Q: The target is a DUF4926 domain-containing protein from Pseudarthrobacter.

Target sequence: MSKPKPLAVFRDSEEHPMNEVLADFIGSVVTVTRKDGRRHWGLLRPEVLDDYEVVMPDTGAPLATFDRQEIVELAVWSEA

Starting minibinder: MSRKELVEEIEELAEEFKEILEEIVEVNPGEAEYVEHQLDMLDFLMDMAYEAADDDKEHLKQVVRPVEYLIKENRKRLEEVKRQ

Structure prediction before any mutation:
């Protein structure tokens, strides 16, 4: 049996622009990958203007904040 | 506190998480797909820990807290599975 993977993985592209993908998965537990390869895990929430954040699902404590333009990959672990 | 000590703590937490997941599938083999999904997520978290800059303790905390949360959630799931 093949090893399971995230529910979905999106790479920034003309077909799946990251700004649309991030908006679609607000409320999901995700891992985001920055252009430099760094990753952040947490519950995806919008921030002011063009920023997003990932937070702890149980407390809402912020783990990382980022602009949609910094993100090259989104892996989705849970549905909203 | 040294970075090596933080990474060792994370690795101990990861082993605890794996043990809980093993118990879940032992109690109910129908949980196998869920457990594999959790293991993939743990692999991503461990990669984040190993990518942390040597002087970036805040980034390492961004791995510890999620792993502790997932341990807590899966201990609850184990108890639920045992009741079935």
């Amino acid at each position: 049996m093949s090893k399971p993977k995230p529910l979905a993985v999106f790479r920034d592209s003309e077909e799946h622009p990251m700004n649309e993908v991030l908006a679609d998965f607000i409320g999901s537990v995700v891992t985001v990958t920055r252009k430099d390869g760094r990753r952040h895990w947490g519950l995806l929430r919008p921030e002011v203007l063009d920023d997003y954040e990932v937070v702890m699902p149980d407390t809402g404590a912020p783990l990382a904040t980022f602009d949609r333009q910094e993100i090259v990959e989104l892996a989705v672990w849970s549905e909203a | 506190m040294s970075r090596k000590e933080l990474v060792e703590e994370i690795e101990e937490l990861a082993e605890e998480f794996k043990e809980i997941l093993e118990e879940i599938v032992e109690v109910n083999p129908g949980e196998a797909e869920y457990v594999e999904h959790q293991l993939d997520m743990l692999d991503f978290l461990m990669d984040m820990a190993y990518e942390a800059a040597d002087d970036d303790k805040e980034h390492l905390k961004q791995v510890v807290r999620p792993v502790e949360y997932l341990i807590k959630e899966n201990r609850k799931r184990l108890e639920e599975v045992k009741r079935q």

A: Every structure and binding effect discussed here is a computed prediction, not a measurement.

Q: How does the binder mutation P66M affect binding?

A: Unfavourably: predicted binding suffers. Pro66, in helix 3, rests against the target's Trp41 and Met56. With methionine there is no reliable pose, perhaps because the longer side chain fits poorly. The starting design remains the current lead.

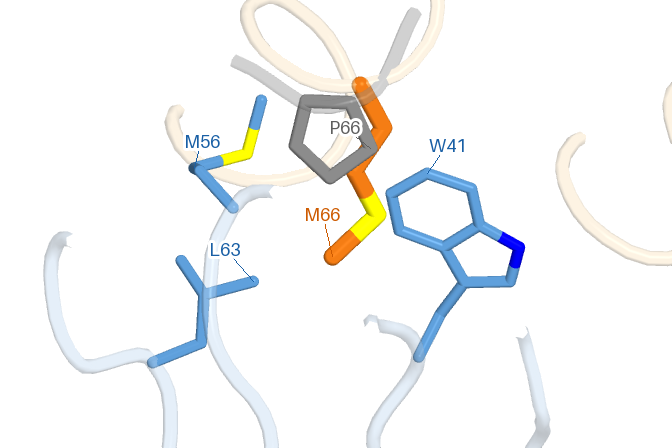
P66M beside target Trp41, Met56 and Leu63, with the old side chain gray, the new one orange and target residues blue. The close-ups each come from a single predicted structure, whose polar contacts are dashed; the discussion ignores those that don't recur across predictions.

Q: Is F44Y likely to strengthen binding?

A: No, it is predicted to be neutral. Phe44, in helix 2, lies against target Thr31 and Trp77. Tyrosine keeps both and also reaches target Pro4, Pro6 and Ala75, but the wider contact brings no clear gain, so it is not kept.

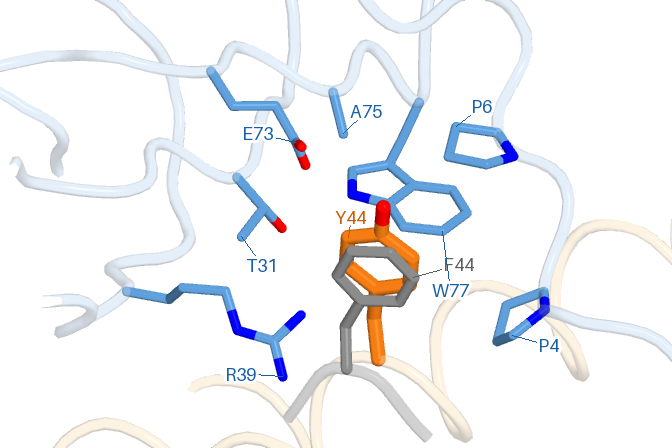
F44Y among target Pro4, Pro6, Thr31, Ala75 and Trp77.

Q: Does M41V/Y69F reduce affinity?

A: Yes, predicted affinity falls sharply. The binder's Met41, in helix 2, contacts target Trp41 and Trp77, while Tyr69, in helix 3, covers target Trp41, Met56, Pro57 and Asp58. The variant shortens one side chain and strips the other's hydroxyl. It has no dependable pose, and either mutation could be responsible.

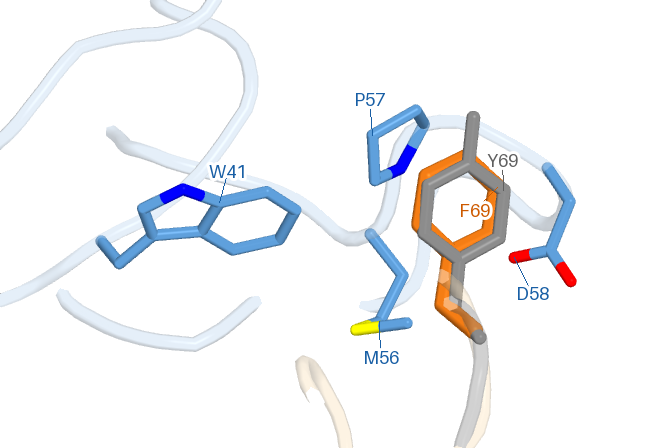
Y69F with target Trp41, Met56, Pro57 and Asp58.

Q: What is the effect of Y69L?

A: Unfavourable: modelled binding weakens, and the binder cannot be placed with confidence. Leucine is hydrophobic, but probably cannot replace tyrosine's broad ring and hydroxyl across that same target patch.

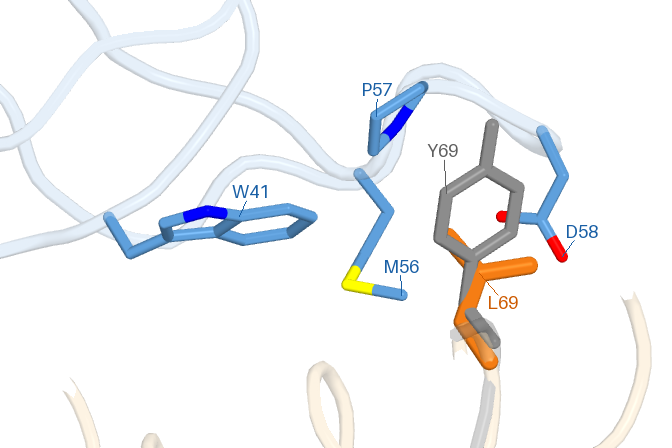
Y69L beside target Trp41, Met56, Pro57 and Asp58.

Q: Is E36P/D43P likely to improve binding?

A: No, it is expected to weaken it. Neither helix 2 residue has a steady target contact in the current lead, yet the variant lacks a reliable pose. Proline cannot donate a backbone hydrogen bond, so these mutations may distort the helix.

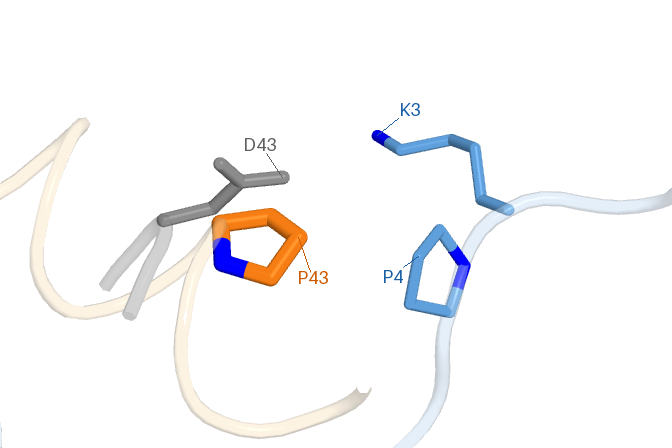
D43P near target Lys3 and Pro4.

Q: Does E36D lower affinity?

A: No, computed affinity stays about the same. Neither acid engages the target consistently, so shortening the side chain seems to matter little. The starting design is still the current lead.

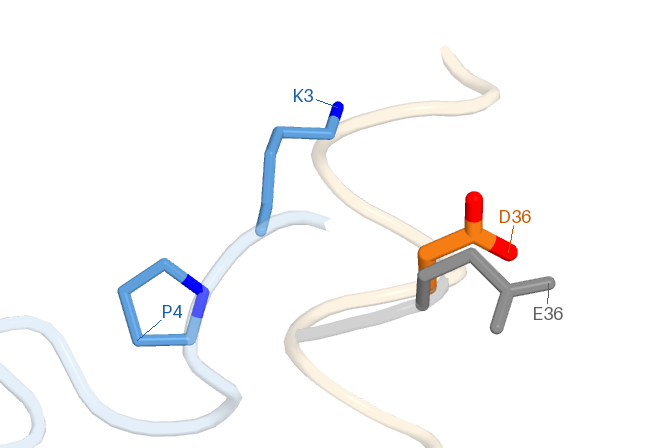
E36D near target Lys3 and Pro4.

Q: How would you characterise F44E?

A: Favourable: predicted binding improves. Glutamate preserves the packing against target Thr31 and Trp77, and adds a hydrogen bond to Thr31 and a salt bridge to target Arg39. These polar partners apparently suit an acid, even though binder Met48 loses contact with target Trp41. This variant becomes the current lead.

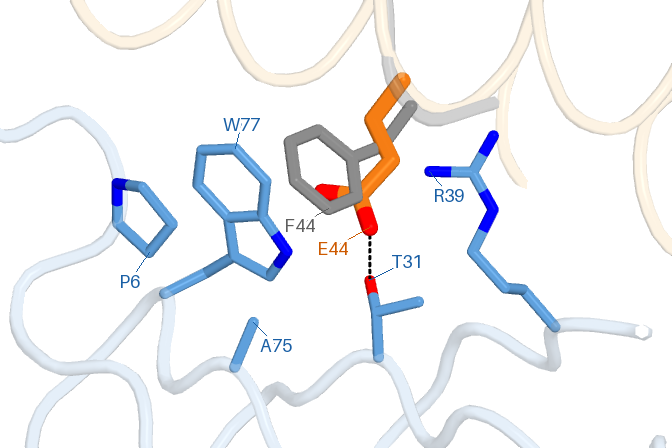
F44E with target Thr31, Arg39 and Trp77.

Q: Is E44T/Y69K likely to tighten binding?

A: No, predicted binding is far weaker, with no trustworthy pose. Threonine cannot reproduce Glu44's salt bridge to target Arg39, and lysine removes the ring lying against target Trp41 and Met56. Both losses could hurt, but their shares cannot be separated.

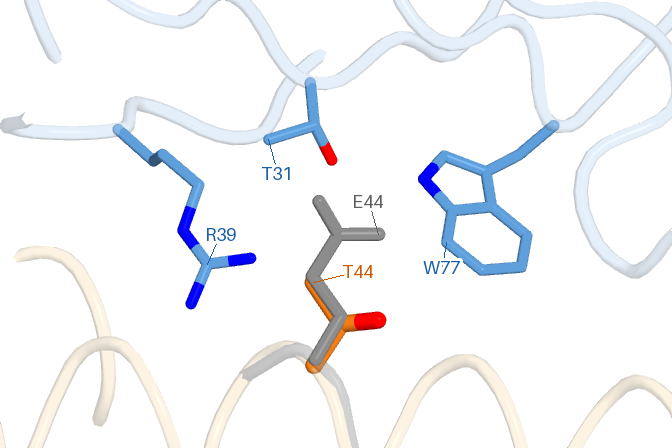
E44T laid onto the earlier design's pose, beside target Thr31, Arg39 and Trp77.

Q: Does Q62E reduce affinity?

A: No, it leaves predicted affinity essentially as is. In the current lead, Gln62 in helix 3 leans on target Leu63. Glutamate instead hydrogen-bonds to target His40, while binder His59 gains packing and a hydrogen bond with target Arg38. The exchange appears roughly even and is not adopted.

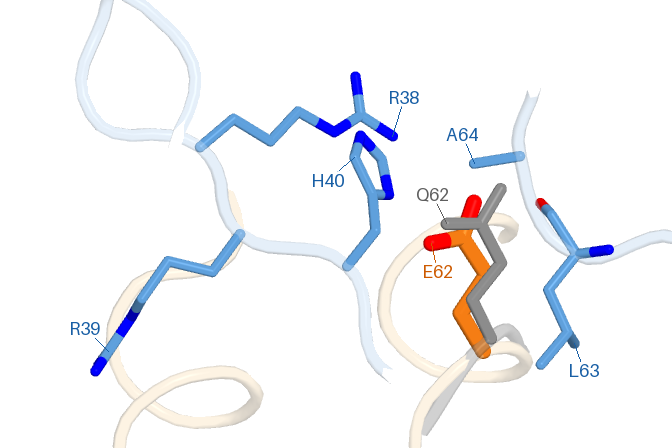
Q62E among target Arg38, His40 and Leu63.

Q: What does P66N do to binding?

A: It improves it in the prediction. Asparagine gives up proline's contact with target Met56, but stays against target Trp41 and hydrogen-bonds to its backbone. Binder Met48 also regains that tryptophan. Given methionine's result here, the site seems to favour a compact side chain with a hydrogen bond donor. The current lead now carries F44E/P66N.

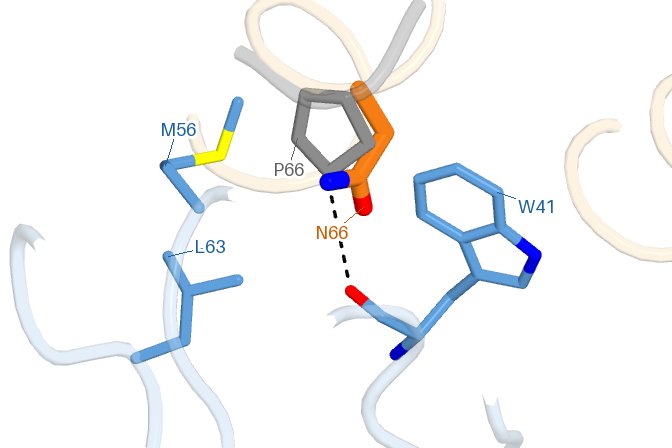
P66N beside target Trp41, Met56 and Leu63.

Q: Is E44F/E51R likely to strengthen binding?

A: No, it is predicted to weaken it greatly. Glu44 and Glu51, both in helix 2, form salt bridges with target Arg39. Phenylalanine still packs but loses its bridge and the hydrogen bond to target Thr31, while Arg51 has no steady contact. Binder Asp47 picks up a bridge to Arg39, apparently too little compensation. Undoing F44E probably contributes, and Arg51 may add charge repulsion.

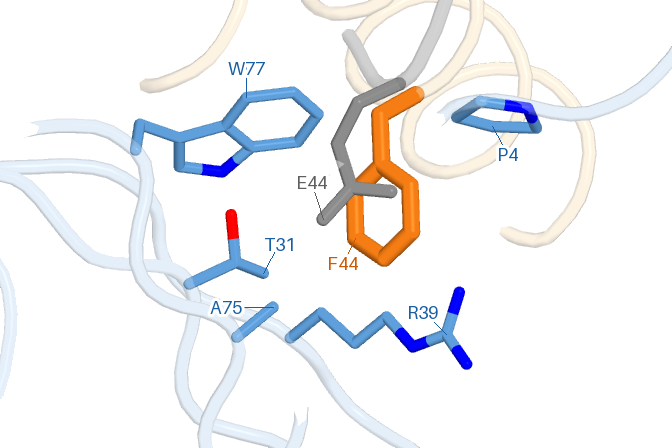
E44F with target Pro4, Thr31, Arg39 and Trp77.

Q: Does Q62S cost affinity?

A: Yes, computed affinity drops. In the current lead, Gln62 now hydrogen-bonds to target His40 and the backbone of target Leu63, and also packs against that leucine. Serine only grazes Leu63 and seems too short to make either bond.

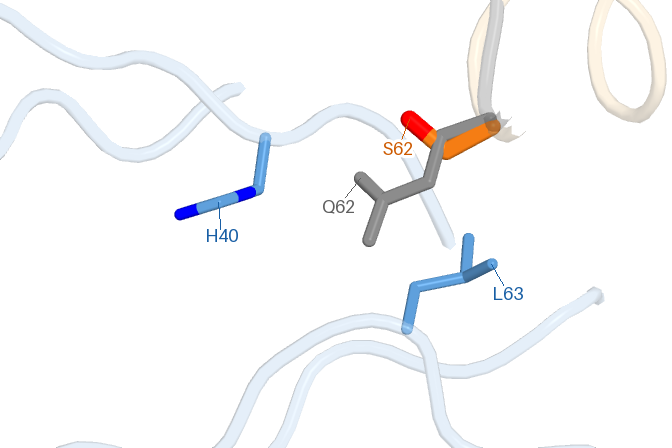
Q62S beside target His40 and Leu63.

Q: What is the effect of Y50E?

A: Neutral: modelled binding is largely unaltered. Neither tyrosine nor glutamate at this helix 2 position holds a target contact, so the new charge has no evident partner. Tyr50 stays.

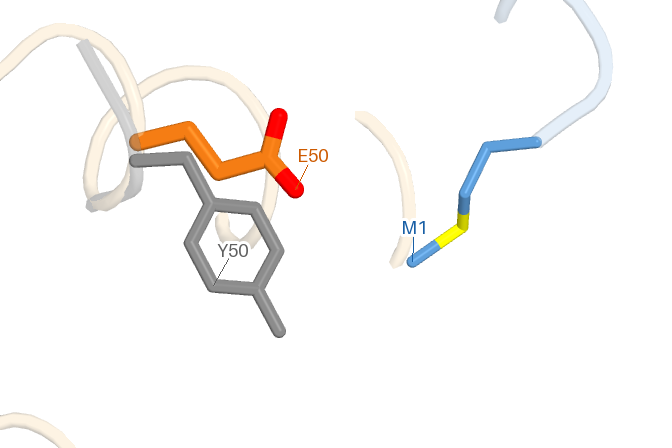
Y50E with target Met1.

Q: Is Q62E/K72R likely to improve binding?

A: Yes, it is predicted to, and it becomes the current lead. Glu62 retains the hydrogen bond to target His40 and the packing with target Leu63, but loses the backbone bond. Further along helix 3, Arg72 forms a salt bridge with target Asp58, as lysine does. These contacts do not explain the gain. Q62E alone is neutral before P66N is added, but neither mutation is isolated in this background, so the credit belongs to the pair.

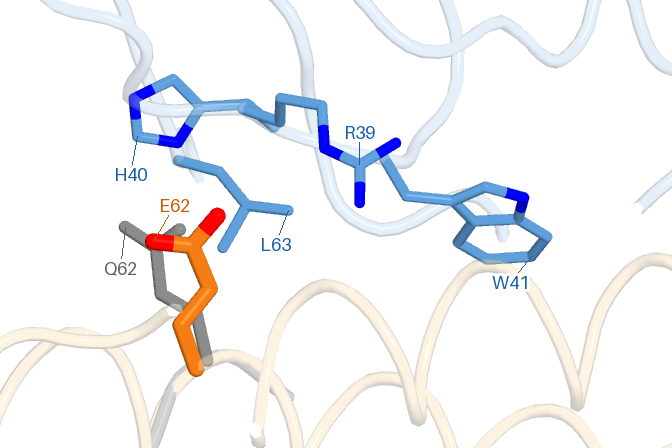
Q62E among target Arg39, His40, Trp41 and Leu63.

Q: Does M41A reduce affinity?

A: Yes, predicted affinity falls. Binder Met41 spans target Trp41 and Trp77, whereas alanine reaches only Trp77. Binder Asp40 gains a contact with target Pro4, but that apparently cannot replace a long hydrophobic side chain touching both rings.

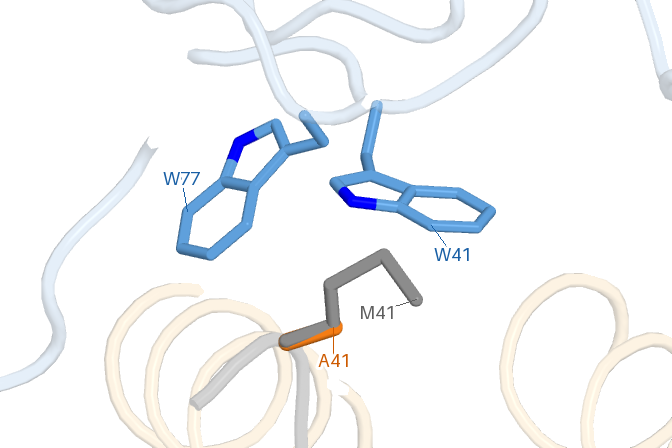
M41A beside target Trp41 and Trp77.

Q: How does D47E affect binding?

A: It is predicted to be neutral. Asp47, in helix 2, only brushes target Pro4 and Arg39. The longer glutamate packs against the proline and forms a salt bridge with the arginine. That may add little because binder Glu44 and Glu51 already pair with Arg39. The mutation is not kept.

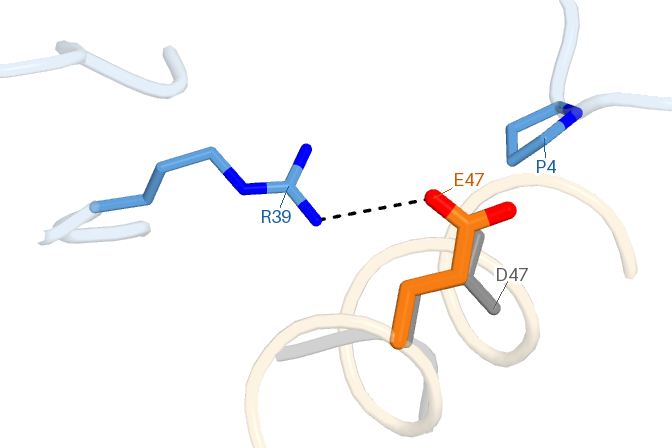
D47E beside target Pro4 and Arg39.

Q: Which design is best overall?

A: The one carrying F44E/Q62E/P66N/K72R. It is predicted to bind far better than the starting design, and its interface is modelled with confidence.

Final sequence: MSRKELVEEIEELAEEFKEILEEIVEVNPGEAEYVEHQLDMLDELMDMAYEAADDDKEHLKEVVRNVEYLIRENRKRLEEVKRQ

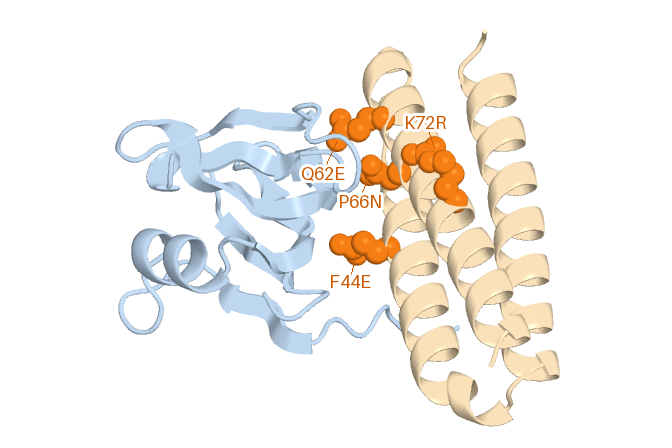
The whole final complex, with the target pale blue, the binder pale orange and side chains that differ from the start as orange spheres.

Q: What does this target want from a binder?

A: The predictions favour a hydrophobic centre around the target's Trp41 and Trp77. Binder Met41 touches both, His37 lies against Trp77, and Leu45, Met48, Tyr69 and Leu70 gather around Trp41. Among the residues tried, methionine suits position 41 and tyrosine position 69, while position 66 does best with asparagine, which bonds to the target's backbone.

Around that centre, they favour matched polar partners: binder Glu44 and Glu51 for target Arg39, binder Asp56 for target Arg38, and a positive residue at 72 for target Asp58. Position 62 benefits from glutamine or glutamate, long enough to reach target His40.

They disfavour shrinking binder positions 41 or 62, leucine at 69, methionine at 66, the proline pair in helix 2, and replacing the acids at 44 and 51 together. Extra contacts alone, as with F44Y or D47E, need not improve predicted binding.